Side-chain swaps in an antibody Fv directed at a ferritin-like protein

The target was a bacterial ferritin-like domain-containing protein with the sequence: MPAVTPKPVKTSDEAEDMLRFDLENEKETIRNYRRRIKQADELNEFALGEDLREILRDEQDHLNALATALGIDTPDPGIAD

The starting antibody Fv, numbered sequentially along each chain, was: VH: EVQLQQSGPELVRPGASMKISCKASGYTFRHYSMNWVKQSHGKNLEWIGLIIHGSGVTSYNQKFKGKATLTVDKSSSTAYMELLSLTSEDSAVYYCARLDNFKPPAYGPMYWGQGTTLTVSS VL: QAVVTQESALTTSPGETVTLTCRSSTGAETLSDYVNWVQEKPDHLFTGLIGGTSNRMPGVPARFSGSLIGDKAALTITGAQTEDEAIYFCALDLLPLLVFGGGTKLTVL

Co-folded model of the target and the binder:
């Protein structure tokens, strides 16, 4: 990389920190949906479970986008903290 | 700021039905549940059920199945609860309460309507 | 079905620290993330204070805090004020279910 990058190092570090913060929040969001879906299935709330699954799909896409922006493999959020 | 405005107090006869409205205003996250709560004599709170704002999916406390029906009108941002076959035991204050339970950190019943007093009397 | 239990009444004085507790019959596992504290003032004025067990709602005074103490959820008021006299409900969010405690009447003398 040439020494004349378009962005200051300080600005780049702040953007990366914000992306990492967003990544951790998204992982927690996905864990919460996974737990809620399991609970809905256990209660035979299948229509609610389908609504939650649709949302979870969108959140997985967002996690992938954040991982891509950070140049990392998409992490597995899990289901437990 | 989210605000919930409920319809006014009602005095109805046994056997009637009635519908309570709950109009939401302010910033709205895409996915939230609107919950309905009964406050009986002596301050006890009972959860009646919820409706998911975006999808219209409902879930009911077993005790209130057949008694309550939840709907939403997204164009007016108004949720409704219809109570059927009213008896004196249905006299209470009823609340709508919004939860943003799909976004961590999870927030509980964060926004409450002012309540609707229902009196069932002959 | 889950039962949520609270003290029926507590008395404190202005400036004192008071702690209200909330226990679930299904055990403490769900108390870490899904407890909500709600204040009821006359006349049927309900205000959400704490969500997600420890997260203070915007605009709620800093003297209100939520936590876990042992196997119970707790609402702590650090430096109680006379306007804090109210009924406080614990609610457990077990989506789709929402389970309320019986409420604690707090008197501030």
């Amino acid at each position: 990389m040439p020494a004349v990058t378009p962005k200051p190092v300080k600005t780049s570090d702040e953007a990366e920190d914000m992306l990492r913060f967003d990544l951790e929040n998204e992982k927690e969001t996905i864990r919460n949906y996974r737990r809620r879906i399991k609970q809905a299935d256990e209660l035979n709330e299948f229509a609610l479970g389908e609504d939650l699954r649709e949302i979870l799909r969108d959140e997985q896409d967002h996690l992938n986008a954040l991982a891509t922006a950070l140049g990392i493999d998409t992490p597995d959020p899990g289901i437990a903290d | 700021e989210v605000q919930l405005q409920q319809s006014g107090p009602e005095l109805v006869r046994p056997g009637a039905s009635m519908k309570i409205s709950c109009k939401a205003s302010g910033y709205t996250f895409r996915h939230y549940s609107m919950n309905w709560v009964k406050q009986s004599h002596g301050k006890n709170l009972e959860w009646i059920g919820l409706i998911i704002h975006g999808s219209g999916v409902t879930s009911y406390n077993q005790k209130f199945k057949g008694k309550a029906t939840l709907t939403v009108d997204k164009s007016s941002s108004t949720a409704y609860m219809e109570l059927l076959s009213l008896t004196s035991e249905d006299s209470a204050v009823y609340y709508c309460a919004r939860l943003d339970n799909f976004k961590p950190p999870a927030y509980g019943p964060m926004y409450w309507g002012q309540g609707t007093t229902l009196t069932v009397s002959s | 079905q889950a039962v949520v239990t609270q003290e029926s009444a507590l008395t404190t004085s202005p400036g004192e620290t008071v702690t209200l507790t909330c226990r679930s019959s299904t055990g403490a596992e769900t108390l870490s993330d899904y407890v909500n504290w709600v204040q009821e003032k006359p006349d049927h004025l309900f205000t959400g204070l704490i969500g997600g067990t420890s997260n203070r709602m915007p605009g709620v005074p800093a003297r209100f805090s939520g936590s876990l103490i042992g196997d119970k959820a707790a609402l702590t008021i650090t430096g109680a004020q006379t306007e804090d006299e109210a009924i406080y409900f614990c609610a457990l969010d077990l989506l789709p279910l929402l389970v309320f405690g019986g409420g604690t009447k707090l008197t501030v003398l």

Every structure and outcome described here was computed, and binding was never measured.

The first design put tyrosine in place of heavy Ser55, glutamate in place of heavy Asn101 and tyrosine in place of light Leu94. Predicted affinity rose sharply, and this became the working design. Heavy Tyr55 traded the serine's hydrogen bond to target Asp51 for packing on Ile55, while heavy Glu101 gained packing and a backbone hydrogen bond at target Arg36. Light Leu94 had made a backbone hydrogen bond to target Gln39; the tyrosine lay against Gln39 and Leu43 and hydrogen-bonded to Glu42. The rings plausibly covered more helical surface, but the pose also shifted, and no single swap could be credited.

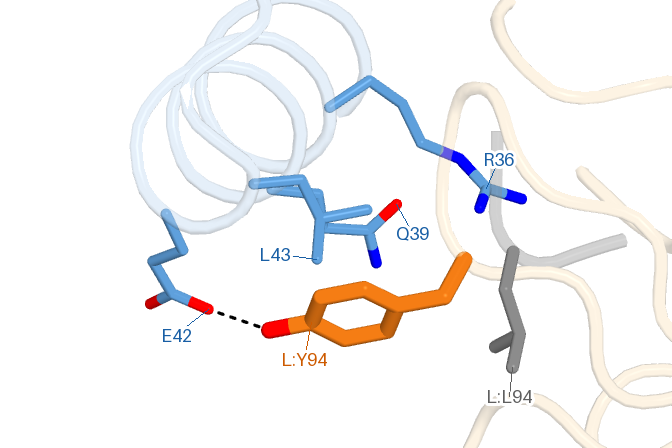
Tyrosine (orange) in place of light Leu94 (gray), with target Arg36, Gln39, Glu42 and Leu43 in blue. Dashes in these pictures mark polar contacts in a single prediction; the text follows the consensus of the predictions, so the two can differ.

With leucine in place of heavy Ala106 and asparagine in place of light Asp93, predicted binding was weaker, and neither swap was kept. Leucine packed on target Asn32, which alanine had only grazed. Asparagine retained the backbone hydrogen bond to target Arg36 but, being neutral, lost the salt bridge, a likely cost.

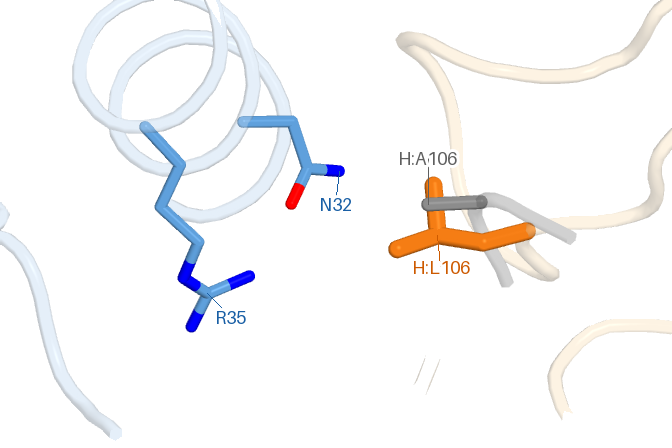
Leucine in place of heavy Ala106, with target Asn32 and Arg35.

Valine in place of heavy Ala106 and methionine in place of light Leu97 were predicted to weaken binding. Neither new side chain held a steady contact, so the leucine's packing on target Leu43 went unreplaced. Light Tyr94 also lost its hydrogen bond to target Glu42, suggesting that the disturbance reached neighbouring residues.

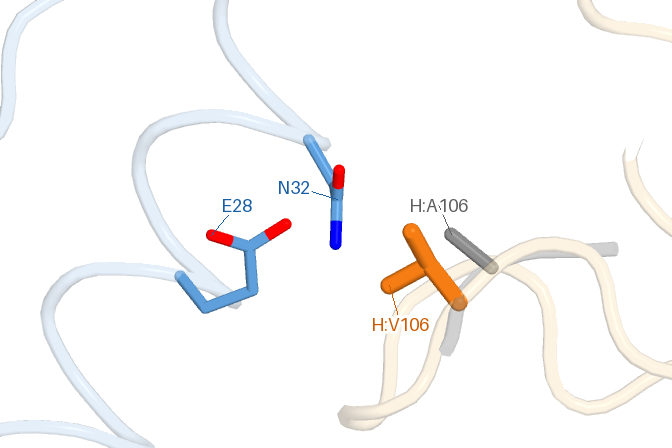
Valine in place of heavy Ala106, with target Glu28 and Asn32.

The next design had glycine in place of heavy Arg30, glutamine in place of heavy Val57 and valine in place of heavy Pro104. Predicted binding was probably reduced, and the working design stood. Glutamine added packing on target Ala47 and Leu48, and valine on target Asn25. These gains may not have repaid the loss of the arginine's salt bridge to target Glu59 and of heavy His31's contacts with the same glutamate.

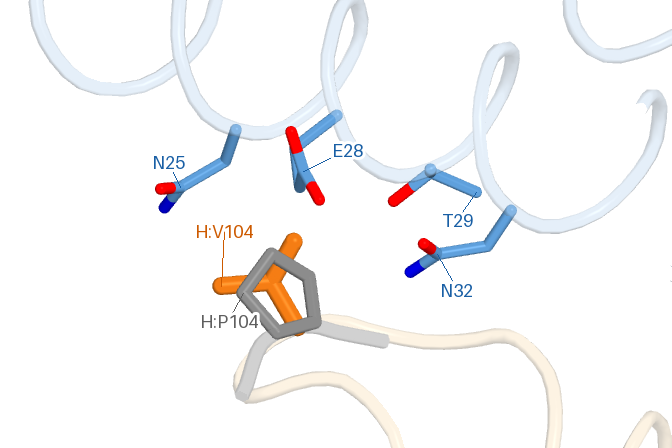
Valine in place of heavy Pro104, with target Asn25, Glu28, Thr29 and Asn32.

Serine in place of heavy Tyr55, histidine in place of heavy Glu101 and valine in place of light Pro96 made the modelled interface deteriorate. Histidine still engaged target Arg36. Serine recovered its hydrogen bond to target Asp51 but left Ile55, and valine kept the proline's contact with target Glu45 but not Leu48. Poorer coverage of these hydrophobic residues was one possible cause.

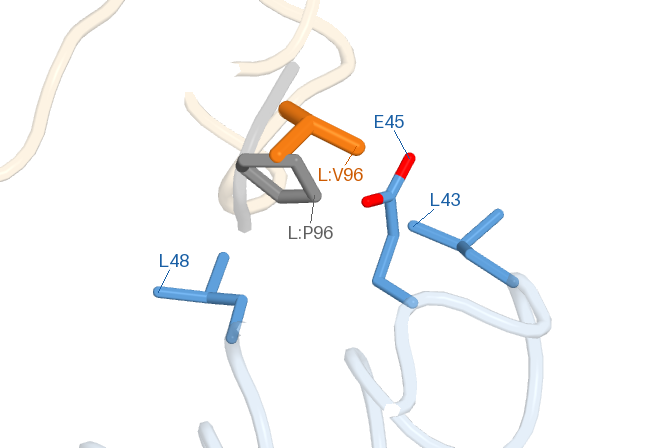
Valine in place of light Pro96, with target Leu43, Glu45 and Leu48.

Serine in place of heavy Phe29 and histidine in place of heavy Lys103 were predicted to strengthen binding, and both entered the working design. Heavy position 29 had no stable target contact before or after. Lysine had brushed target Thr29 and Asn32, and histidine brushed only Thr29. The contacts did not explain the gain.

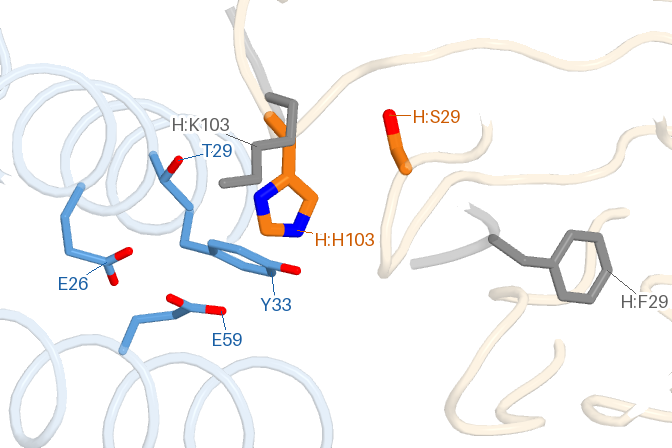
Histidine in place of heavy Lys103 and serine in place of heavy Phe29, with target Glu26, Thr29, Tyr33 and Glu59.

With lysine in place of heavy Pro109 and isoleucine in place of both light Leu31 and light Pro96, predicted affinity fell. Of these positions only light 96 steadily touched the target, staying on Leu48 but moving from Glu45 to Arg36. Nearby, light Tyr94 lost its packing on target Gln39 and its hydrogen bond to Glu42, which may have outweighed a new salt bridge between heavy Glu101 and target Arg36.

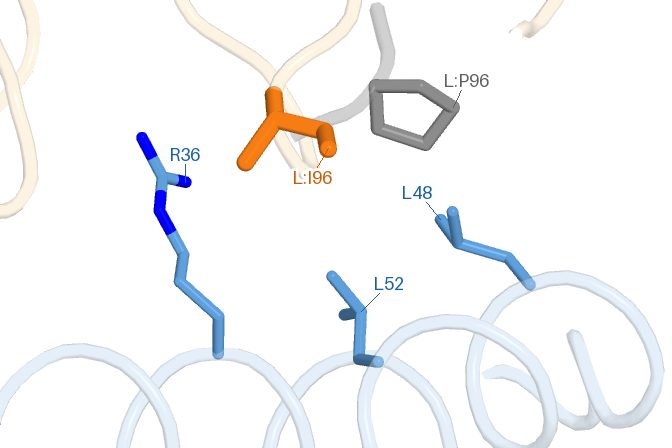
Isoleucine in place of light Pro96, with the old binder overlaid on the new pose beside target Arg36, Leu48 and Leu52.

Glutamate in place of heavy Pro105 was then paired with isoleucine in place of light Pro96. Predicted binding was reduced. The glutamate found no lasting partner, and isoleucine again exchanged target Glu45 for Arg36. Light Leu95 moved from target Arg36 to Leu43, which light Leu97 released. Proline restricts backbone shape, so its removal may have unsettled either loop.

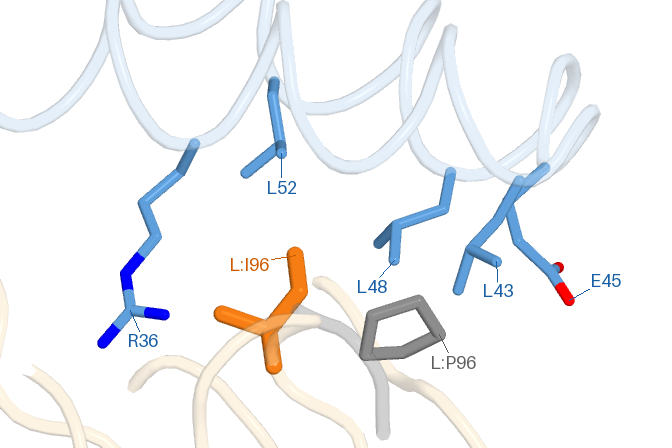
Isoleucine in place of light Pro96, with target Arg36, Leu43, Glu45, Leu48 and Leu52.

Phenylalanine in place of heavy Tyr55, light Tyr34 and light Tyr94 left predicted binding essentially unchanged, and the tyrosines were retained. Heavy Phe55 still met target Ile55, and light Phe34 still met target Arg36. Light Phe94 packed on target Gln39, Glu42 and Leu43 without the hydrogen bond. The rings therefore seemed to matter more than their hydroxyls.

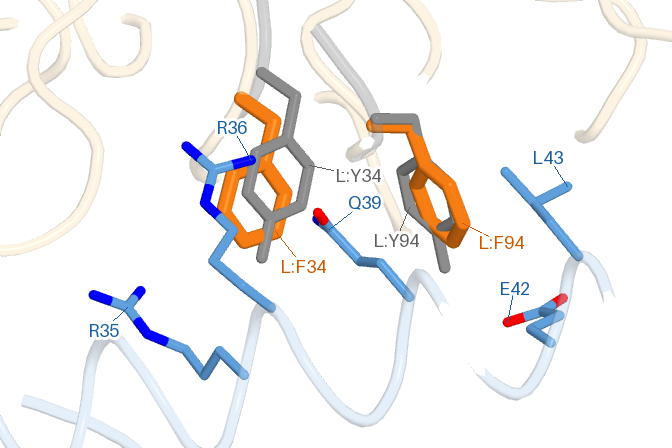
Phenylalanine in place of light Tyr94 and light Tyr34, with target Arg35, Arg36, Gln39, Glu42 and Leu43.

Another design carried tyrosine in place of heavy Ile52, phenylalanine in place of light Tyr34 and tyrosine in place of light Leu95. The modelled interface deteriorated severely. Both new tyrosines reached target Leu52, but light position 95 lost its backbone hydrogen bond to target Gln39, and light Leu97 came off target Leu43. Since light Phe34 had been tolerated in the preceding design, crowding by the added rings was the likelier cause.

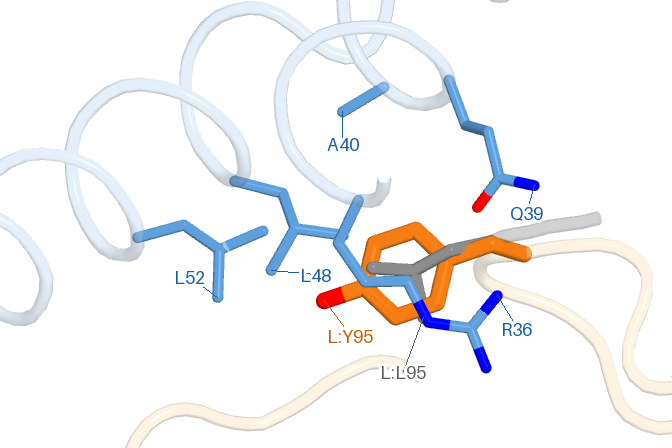
Tyrosine in place of light Leu95, with target Arg36, Gln39, Ala40, Leu48 and Leu52.

Isoleucine in place of light Pro96 and proline in place of light Leu97 gave weaker predicted binding. Isoleucine held target Leu48 but not Glu45, and the new proline lacked the leucine's contact with target Leu43. Light Leu95 packed more widely yet lost its backbone hydrogen bond to target Gln39. A proline one residue along was apparently no substitute.

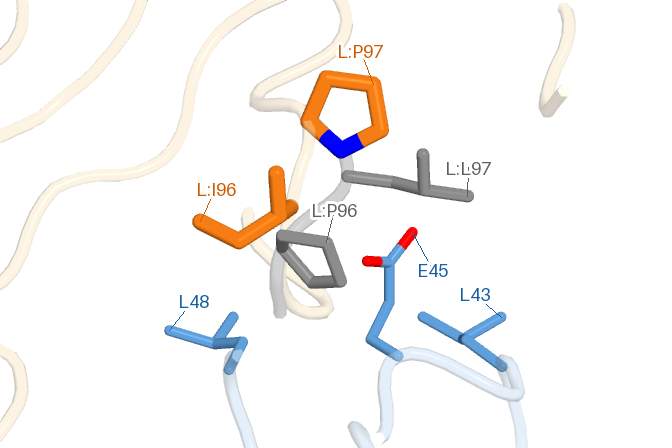
Isoleucine in place of light Pro96 and proline in place of light Leu97, with target Leu43, Glu45 and Leu48.

With glutamate in place of heavy Tyr55, arginine in place of heavy Ala106 and isoleucine in place of light Pro96, predicted affinity fell steeply. Glutamate preserved packing on target Ile55 but sat near Asp58. Arginine stayed on target Asn32 and formed a salt bridge with Asp81, yet lay close to Arg35. Like-charge repulsion may have compounded changes in the light chain, where Ile96 left target Glu45 and Tyr94 lost its hydrogen bond to target Glu42 and its packing on Leu43.

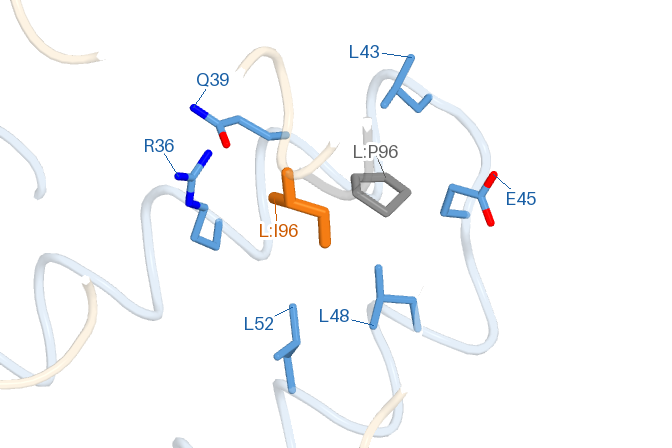
Isoleucine in place of light Pro96, with target Arg36, Gln39, Leu43, Glu45, Leu48 and Leu52.

Glycine in place of heavy Phe102 and isoleucine in place of heavy His103 were predicted to weaken binding greatly. Phenylalanine had rested against target Tyr33 and Arg36, with a backbone hydrogen bond to Asn32. Glycine merely skimmed Asn32, isoleucine made no steady contact, and the pose moved. Trading a large ring for a flexible glycine probably removed an anchor.

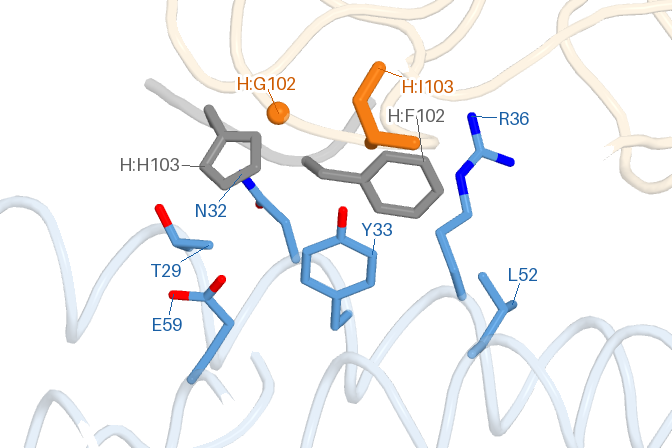
Glycine in place of heavy Phe102 and isoleucine in place of heavy His103, with target Thr29, Asn32, Tyr33, Arg36, Leu52 and Glu59.

Lysine in place of heavy Pro109 and isoleucine in place of light Pro96, now with light Leu31 intact, reduced predicted binding. Lysine had no stable contact. Isoleucine left target Glu45 and gained packing on Arg36 and Ala40 and a backbone hydrogen bond to Gln39. Light Tyr94 again lost its Gln39 packing and Glu42 bond on the target, so the added contacts seemed to come at a neighbour's expense.

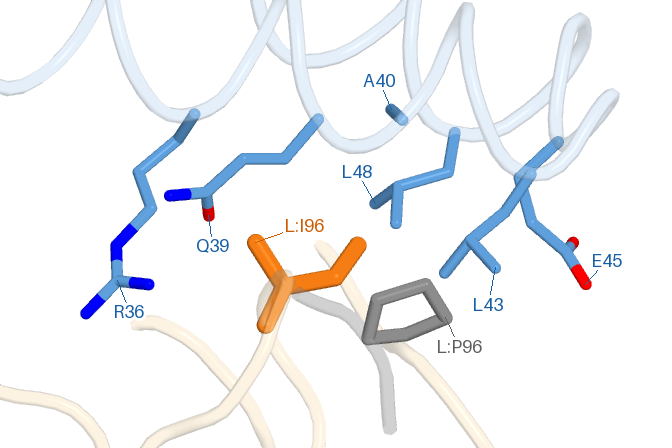
Isoleucine in place of light Pro96, with target Arg36, Gln39, Ala40, Leu43, Glu45 and Leu48.

With methionine in place of heavy Val57, leucine in place of heavy Phe102 and tryptophan in place of light Tyr94, predicted binding was far weaker. On the target, valine had touched Asp51, phenylalanine Tyr33 and Arg36, and tyrosine Gln39, Glu42 and Leu43. The altered Fv could not be placed reliably, leaving no new contacts to explain the loss.

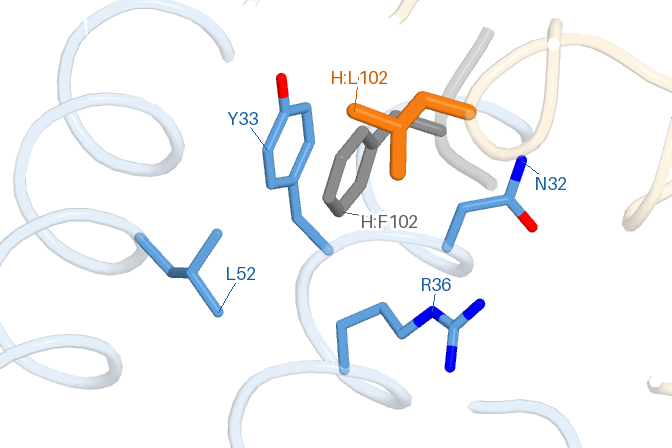
Leucine in place of heavy Phe102, with target Asn32, Tyr33, Arg36 and Leu52.

The best design overall was the sixth, carrying heavy Ser29, Tyr55, Glu101 and His103 and light Tyr94. Its predicted binding was far stronger than at the start, and its interface was modelled with moderate confidence. Its sequence was: VH: EVQLQQSGPELVRPGASMKISCKASGYTSRHYSMNWVKQSHGKNLEWIGLIIHGYGVTSYNQKFKGKATLTVDKSSSTAYMELLSLTSEDSAVYYCARLDEFHPPAYGPMYWGQGTTLTVSS VL: QAVVTQESALTTSPGETVTLTCRSSTGAETLSDYVNWVQEKPDHLFTGLIGGTSNRMPGVPARFSGSLIGDKAALTITGAQTEDEAIYFCALDYLPLLVFGGGTKLTVL

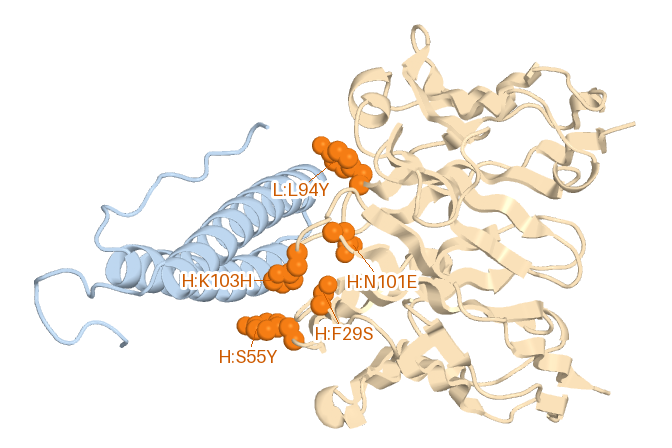
The final complex, with the target pale blue, the binder pale orange and side chains that differ from the start as orange spheres.

Because swaps always came in groups, preferences at single positions remained inferences. The predictions favoured a binder that surrounded target Arg36, with an aromatic ring at heavy 102, a carboxylate at light 93, and packing from heavy Glu101, light Tyr34 and light Leu95. They favoured tyrosine or phenylalanine at heavy 55 against target Ile55, and at light 94 against target Gln39 and Leu43. Light Pro96 on target Glu45 and Leu48, light Leu97 on target Leu43 and probably heavy Arg30 opposite target Glu59 were best retained. The predictions disfavoured designs that enlarged heavy Ala106, put rings at both heavy 52 and light 95, replaced light Pro96, or brought like charges near target Asp58 and Arg35.